Engineer: The target is translation initiation factor IF-1: MAKEEAITVDGTVLEPLPNAMFRVELENGHKVLAHISGKMRMHYIRILPGDKVTVELSPYDLSKGRITYRKK

The starting design is an 86-residue minibinder: DEENDEGLSPRQRRRNRNRREGRRRLRGLRRLARRLWGLYTPAQREKVRDHLEMLAFLIEKKPEKVGKALRAFKAMLEEQAEENAQ

Co-folded model of the target and the binder:
């Protein structure tokens, strides 16, 4: 059951990290740690430095989020 | 009262009200964090500082969506202080 209060913010991927994590710089310059969504993993979506992404922030830990979309 | 948010649409007025409320809530959370500061580890202090900066950004950009994040952050501040006070 999905919550409807997701906070989505755009950002740019800075670097990959271990365990399919990525450091992402948000529009405000703030950096967060994000993993790719399970759907993106299942479709073998590659995330590279410089990619523009949409990050769904956790309201419970704003330093962490989930990449849900990659723009080209 | 006609001068308040003069020239703005109802949606824009609601957003400005939400921003003002969010800023008030964030000021209170900064005061709470300062009161509890001595109970936090250095890592927790860094996280608190980063969250305050992120909340300030989200309040300005998405003021209508920050309510849960503000409440969750308050809970985090209190929970971390309680755990460390044991």
């Amino acid at each position: 059951m999905a919550k409807e209060e997701a906070i989505t913010v755009d950002g740019t991927v800075l670097e990959p990290l271990p365990n399919a994590m990525f450091r992402v710089e948000l529009e405000n310059g703030h950096k967060v740690l994000a993993h790719i969504s399970g759907k993106m993993r299942m479709h073998y979506i590659r995330i590279l430095p410089g990619d523009k992404v949409t990050v769904e922030l956790s309201p419970y830990d704003l330093s962490k989020g989930r990449i849900t979309y990659r723009k080209k | 009262d006609e001068e308040n948010d003069e020239g703005l649409s109802p949606r824009q007025r609601r957003r400005n009200r939400n921003r003002r409320e969010g800023r008030r809530r964030l000021r209170g959370l900064r005061r709470l964090a300062r009161r509890l500061w001595g109970l936090y580890t250095p890592a927790q202090r860094e996280k608190v500082r980063d969250h305050l900066e992120m909340l300030a950004f989200l309040i300005e950009k998405k003021p209508e969506k920050v309510g849960k994040a503000l409440r969750a952050f308050k809970a985090m501040l209190e929970e971390q202080a309680e755990e460390n006070a044991q």

Where do they meet?

Analyst: Every structure and outcome here is a prediction, with no binding measurements behind it. The binder's second helix lies across target strand residues Ile7, Val9, Leu26 and His30 and loop residues including Glu27, Asn28 and Leu62. The binder's following loop and third helix reach target Glu5, Thr8, Pro59 and Tyr60.

Engineer: What happens with His51 to Ile and Phe57 to Ala, both in the second helix?

Analyst: The pair ranks far worse, and the start remains the working design. His51 lay against target Asp61 and Leu62, hydrogen bonding to the latter's backbone, while Phe57 covered target Val9, Glu27 and Asn28. The variant cannot be placed reliably on the target, and neither substitution can be blamed alone.

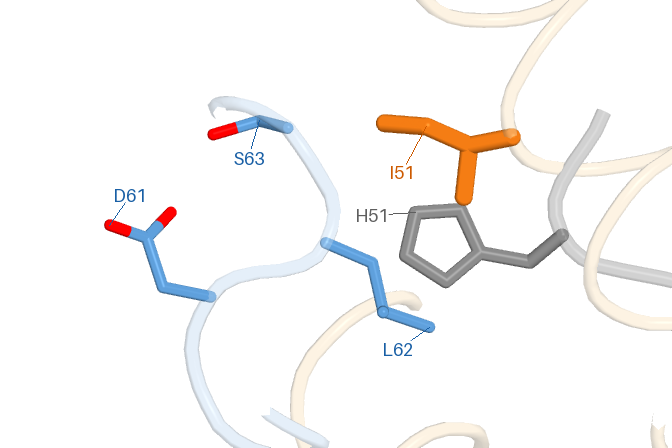
His51 to Ile beside target Asp61, Leu62 and Ser63, with the old side chain gray, the new one orange and target residues blue. Only one of the repeated predictions is pictured each time, with dashes for its possible hydrogen bonds; the text counts only contacts that most of the models share.

Engineer: And Asp50 to Glu, in the same helix?

Analyst: It ranks about the same and is not kept. Either acid rests on target His30, so the extra length seems to offer little.

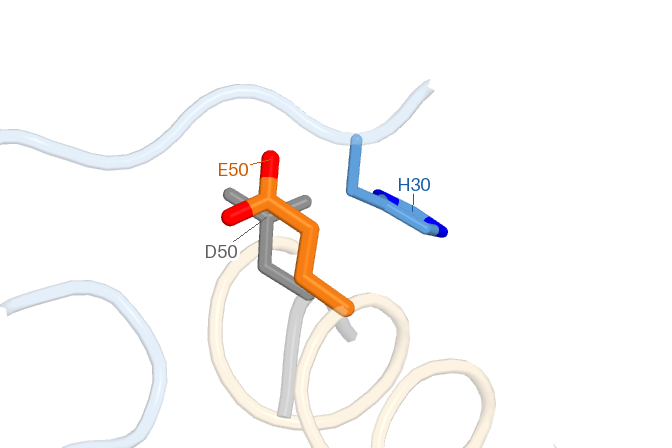
Asp50 to Glu beside target His30.

Engineer: What about Lys65 to Ala, in the loop?

Analyst: That comes out ahead in the prediction and joins the working design. Lysine only grazed target Ala6 and Ile7, whereas alanine settles against target Glu5 and Ile7. A small side chain may let the loop sit closer, although binder Lys47 loses its salt bridge to target Asp61.

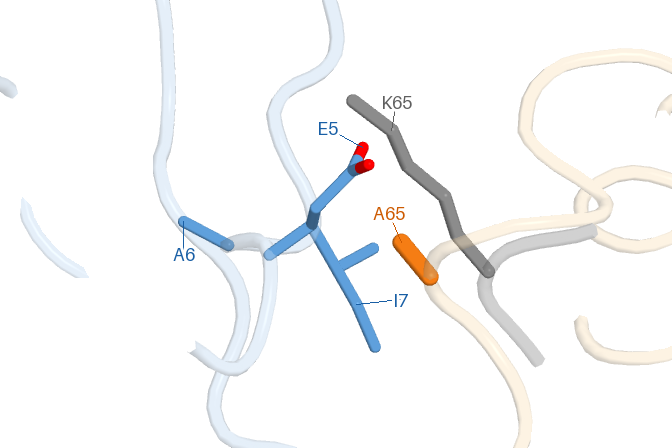
Lys65 to Ala near target Glu5, Ala6 and Ile7.

Engineer: How does Phe57 to Trp fare?

Analyst: The variant is expected to be a stronger binder and becomes the working design. Going into this step, phenylalanine touches target Glu27 and Asn28. Tryptophan keeps both and adds target Val9 and Leu26, so its larger ring probably buries more of the strands' nonpolar surface.

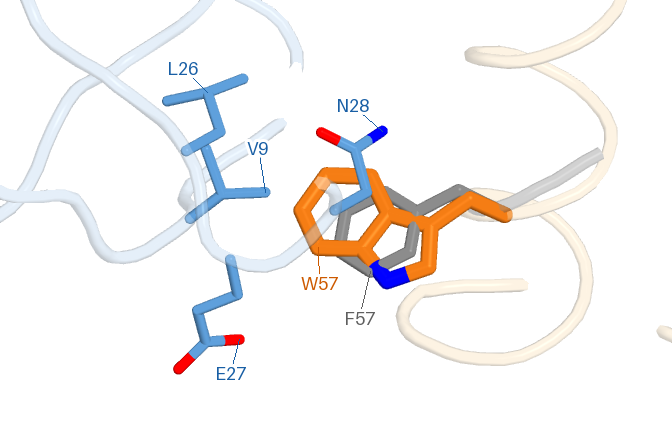
Phe57 to Trp with target Val9, Leu26, Glu27 and Asn28.

Engineer: What about Asp50 to Asn with Leu55 to Gly, both in the second helix?

Analyst: They rank worse and are dropped. Asparagine still meets target His30, but glycine gives up most of leucine's contact with target Leu62. Lost packing and glycine's tendency to loosen helices are plausible causes, though this step does not separate the substitutions.

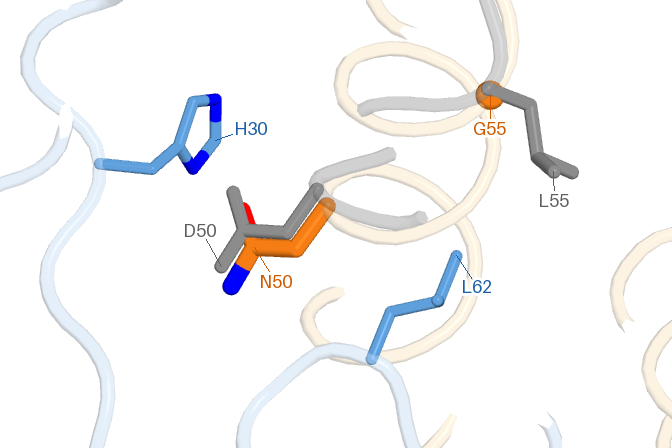
Asp50 to Asn and Leu55 to Gly with target His30 and Leu62.

Engineer: And His51 to Phe?

Analyst: It is predicted to be harmless, with no gain, so histidine stays. Phenylalanine gives up the hydrogen bond to target Leu62 and spreads across target Asp61, Leu62 and Ser63, while binder Leu58 loses contact with that leucine. These changes may cancel.

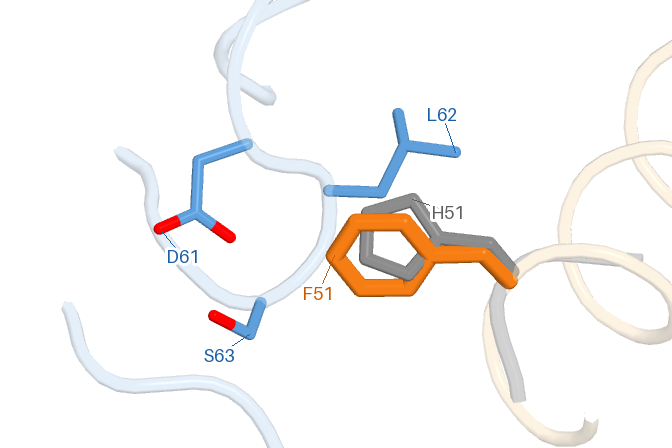
His51 to Phe beside target Asp61, Leu62 and Ser63.

Engineer: What does Lys68 to Gln do in the third helix?

Analyst: The ranking holds level, and lysine stays. Both residues lie on target Pro59 and Tyr60 and hydrogen bond through their backbone to target Glu4. Glutamine adds a hydrogen bond to target Tyr60 without evident benefit.

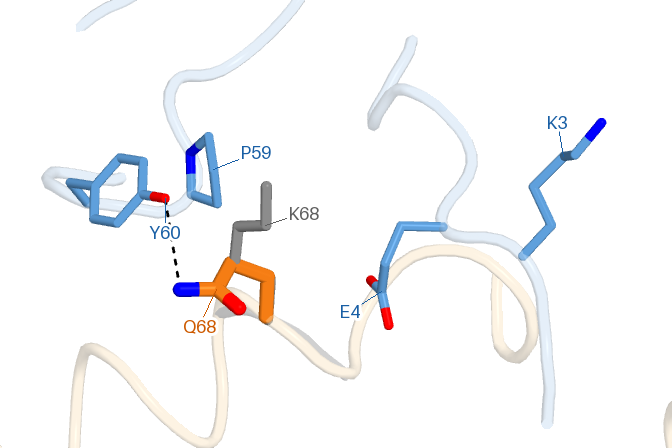
Lys68 to Gln with target Lys3, Glu4, Pro59 and Tyr60.

Engineer: How about Lys61 to Leu, at the end of the second helix?

Analyst: It comes out about even and is not adopted. The salt bridge to target Glu27 disappears, and leucine only brushes target Val9. That charge pair seems to contribute little, as is common where water competes for the charges.

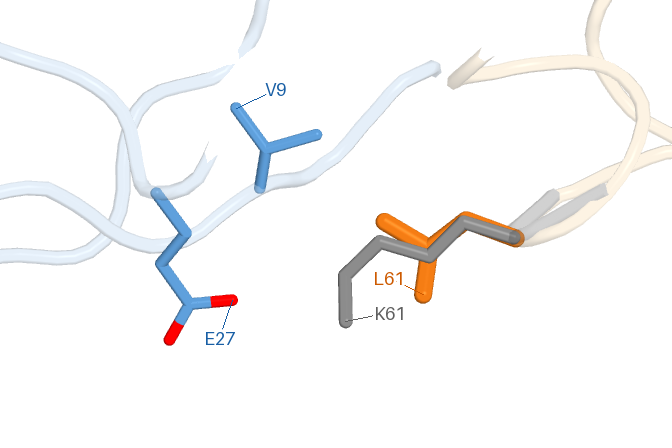
Lys61 to Leu near target Val9 and Glu27.

Engineer: And Trp57 to Lys?

Analyst: This is expected to be a much weaker binder, so tryptophan stays. Lysine hydrogen bonds to target His30 and the backbone of target Asn28 but leaves target Val9, Leu26 and Glu27. Binder Asp50 and Glu53 also lose their contacts with that histidine. The new polar bonds apparently cannot replace a broad ring.

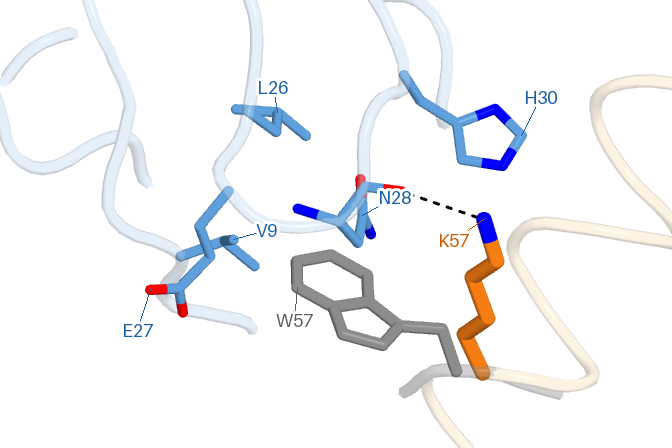
Trp57 to Lys with target Val9, Leu26, Glu27, Asn28 and His30.

Engineer: What comes of Lys68 to Trp with Ala69 to Met, in the third helix?

Analyst: They fall far behind in the prediction and are discarded. Tryptophan stays with lysine's partners, target Glu4, Pro59 and Tyr60. Alanine touched only target Pro59, while methionine also reaches target Ile7 and Leu62, and binder Leu58 loses contact with the latter. The added bulk may disturb neighboring packing, but either substitution could be responsible.

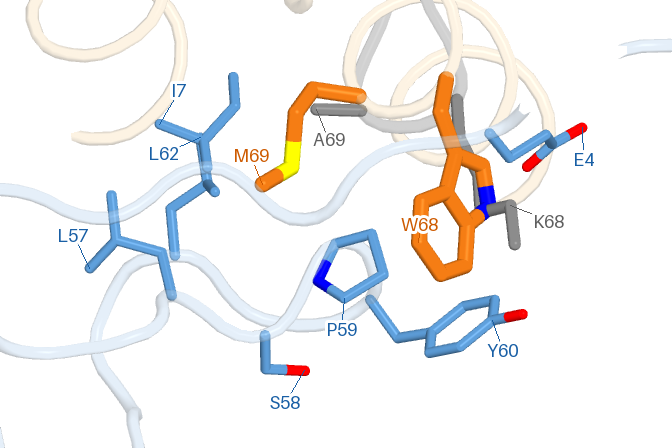
Lys68 to Trp and Ala69 to Met with target Glu4, Ile7, Leu57, Ser58, Pro59, Tyr60 and Leu62.

Engineer: And Leu55 to Tyr, together with Gly67 to Ala in the third helix?

Analyst: The combination ranks far worse and is not kept. Tyrosine meets target Leu62 as leucine did, while position 67 loses its backbone hydrogen bond to target Glu4. Either larger residue might fit poorly, and this step alone cannot say which.

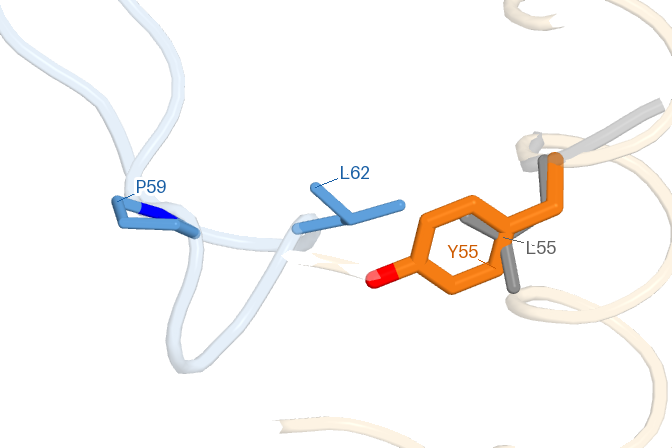
Leu55 to Tyr near target Pro59 and Leu62.

Engineer: What about Arg11 to Glu, in the first helix?

Analyst: It is predicted to be neutral, and arginine stays. Neither residue makes lasting contact with the target, which probably explains why reversing the charge matters so little.

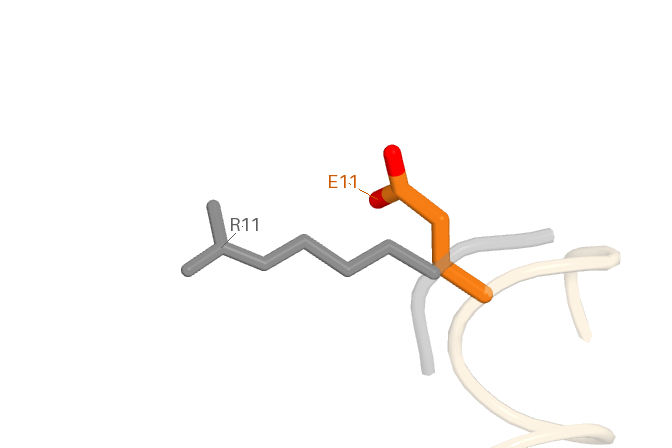
Arg11 to Glu, with no target residue near enough to draw.

Engineer: How does Ala72 to Phe do, in the third helix?

Analyst: It ranks level with the working design and is left out. The ring keeps alanine's contact with target Tyr60 and adds target Pro59. Meanwhile binder Lys68 leaves that tyrosine and binder Arg71 loses a salt bridge to target Glu4, possibly offsetting the gain.

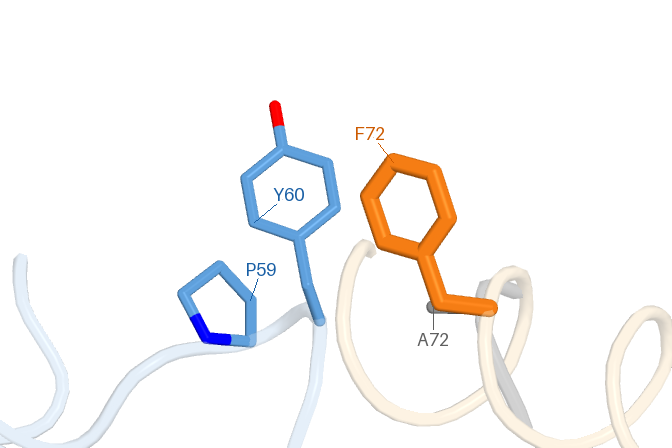
Ala72 to Phe beside target Pro59 and Tyr60.

Engineer: And Ala69 to Glu?

Analyst: That is predicted to be harmful, so alanine stays. Glutamate keeps the contact with target Pro59 and extends to target Ile7. This puts a charge against nonpolar side chains, where shedding its water is probably costly.

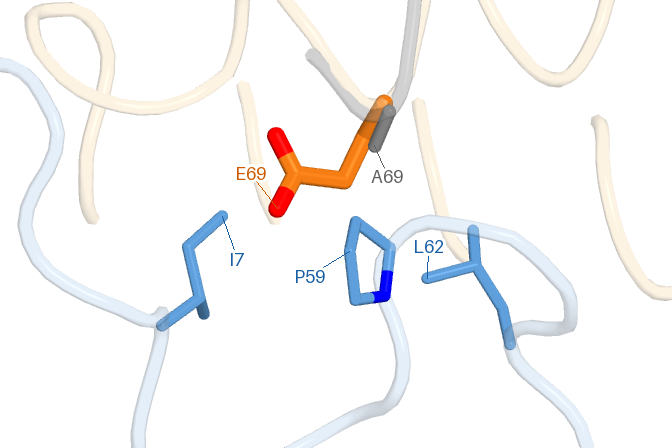
Ala69 to Glu with target Ile7, Pro59 and Leu62.

Engineer: What happens with Trp57 to Thr?

Analyst: It comes out far behind in the prediction and is dropped. Tryptophan spanned target Val9, Leu26, Glu27 and Asn28, and threonine scarcely reaches the last of these. As with lysine, uncovering that patch is the likely cost.

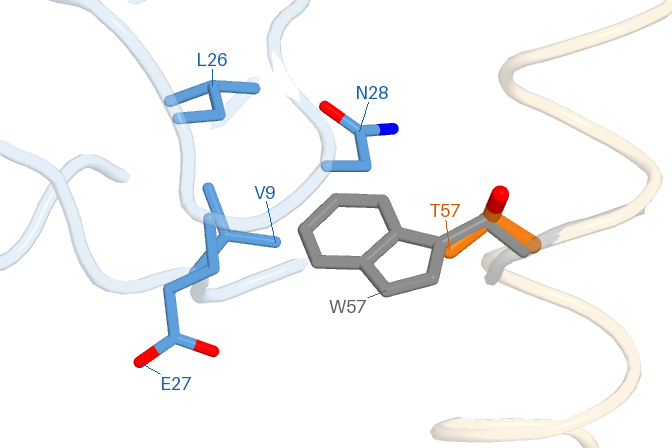
Trp57 to Thr with target Val9, Leu26, Glu27 and Asn28.

Engineer: How about Glu64 to Asp in the loop, with Lys68 to Arg?

Analyst: The ranking hardly moves, and neither is kept. Aspartate, like glutamate, holds a negative charge near target Glu5. Arginine preserves the backbone bond to target Glu4 and the contact with target Pro59, though not with target Tyr60. Both substitutions conserve charge, which may explain the tie.

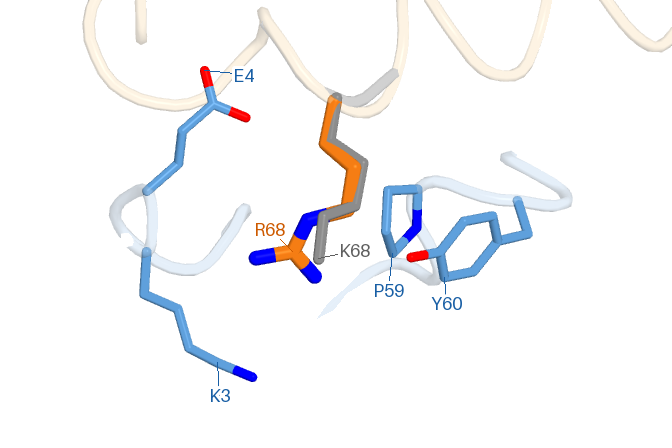
Lys68 to Arg with target Lys3, Glu4, Pro59 and Tyr60.

Engineer: And Leu55 to Tyr by itself?

Analyst: It ranks far worse, so leucine stays. Tyrosine is therefore enough for a large setback without Gly67 to Ala. Both residues touch target Leu62, and the contacts do not explain the drop. The bigger, hydroxyl-bearing ring may simply suit the space poorly.

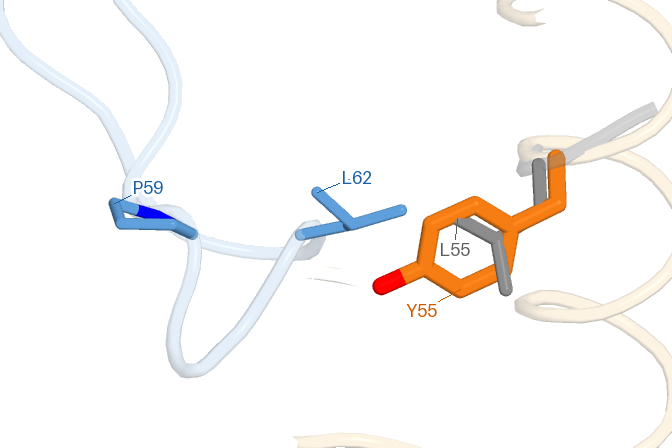
Leu55 to Tyr beside target Pro59 and Leu62.

Engineer: What about Asp50 to Phe with Glu64 to Asn?

Analyst: The pair is predicted to be helpful, and both enter the working design. Phenylalanine keeps aspartate's contact with target His30 and adds target Leu62 and Ser63. Asparagine removes the like charge near target Glu5 and hydrogen bonds to it, including backbone to backbone. Wider packing and less repulsion plausibly outweigh the losses, which include binder His51's bond to target Leu62 and binder Arg71's salt bridge to target Glu4. Neither substitution can take the credit alone.

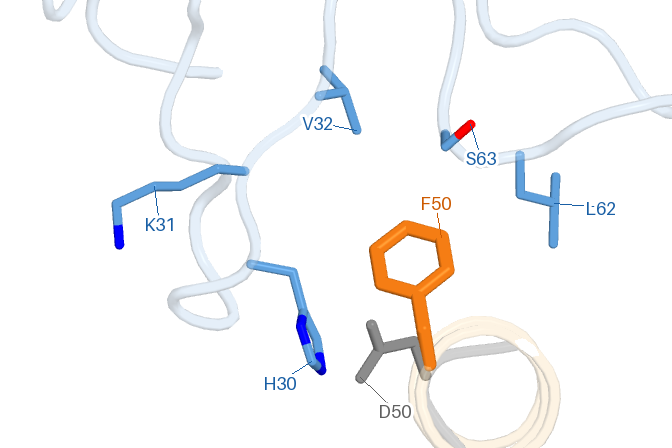
Asp50 to Phe with target His30, Lys31, Val32, Leu62 and Ser63.

Engineer: Which design ranks best overall?

Analyst: The one carrying Asp50 to Phe, Phe57 to Trp, Glu64 to Asn and Lys65 to Ala. It ranks far better than the start, and its interface is predicted with confidence.

Its sequence is: DEENDEGLSPRQRRRNRNRREGRRRLRGLRRLARRLWGLYTPAQREKVRFHLEMLAWLIEKKPNAVGKALRAFKAMLEEQAEENAQ

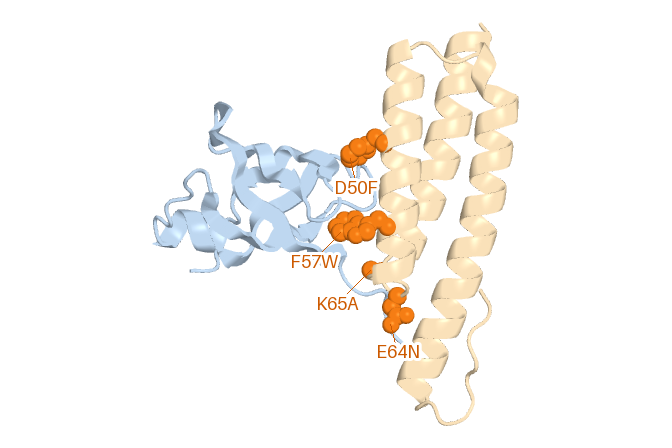
The final complex, with the target pale blue, the binder pale orange and side chains that differ from the start as orange spheres.

Engineer: So what does this target want from a binder?

Analyst: The predictions favor a largely nonpolar face on the second helix. Position 57 does best with a broad aromatic, tryptophan, over target Val9 and Leu26, and position 55 with leucine against target Leu62. Binder Met54 and Leu58 complete that face, though no step varies them. In the loop, the predictions favor a small residue at 65 beside target Ile7. A neutral hydrogen-bonding residue at 64 and an aromatic at 50 are favored as a pair. In the third helix, alanine suits position 69 against target Pro59.

Binder positions 51, 61, 68 and 72 each tolerate some change, but extra contacts there need not improve the ranking. The predictions argue against a short or charged side chain at 57, tyrosine at 55 and an acid at 69. They also disfavor enlarging 68 and 69 together, and glycine at 55 combined with asparagine at 50.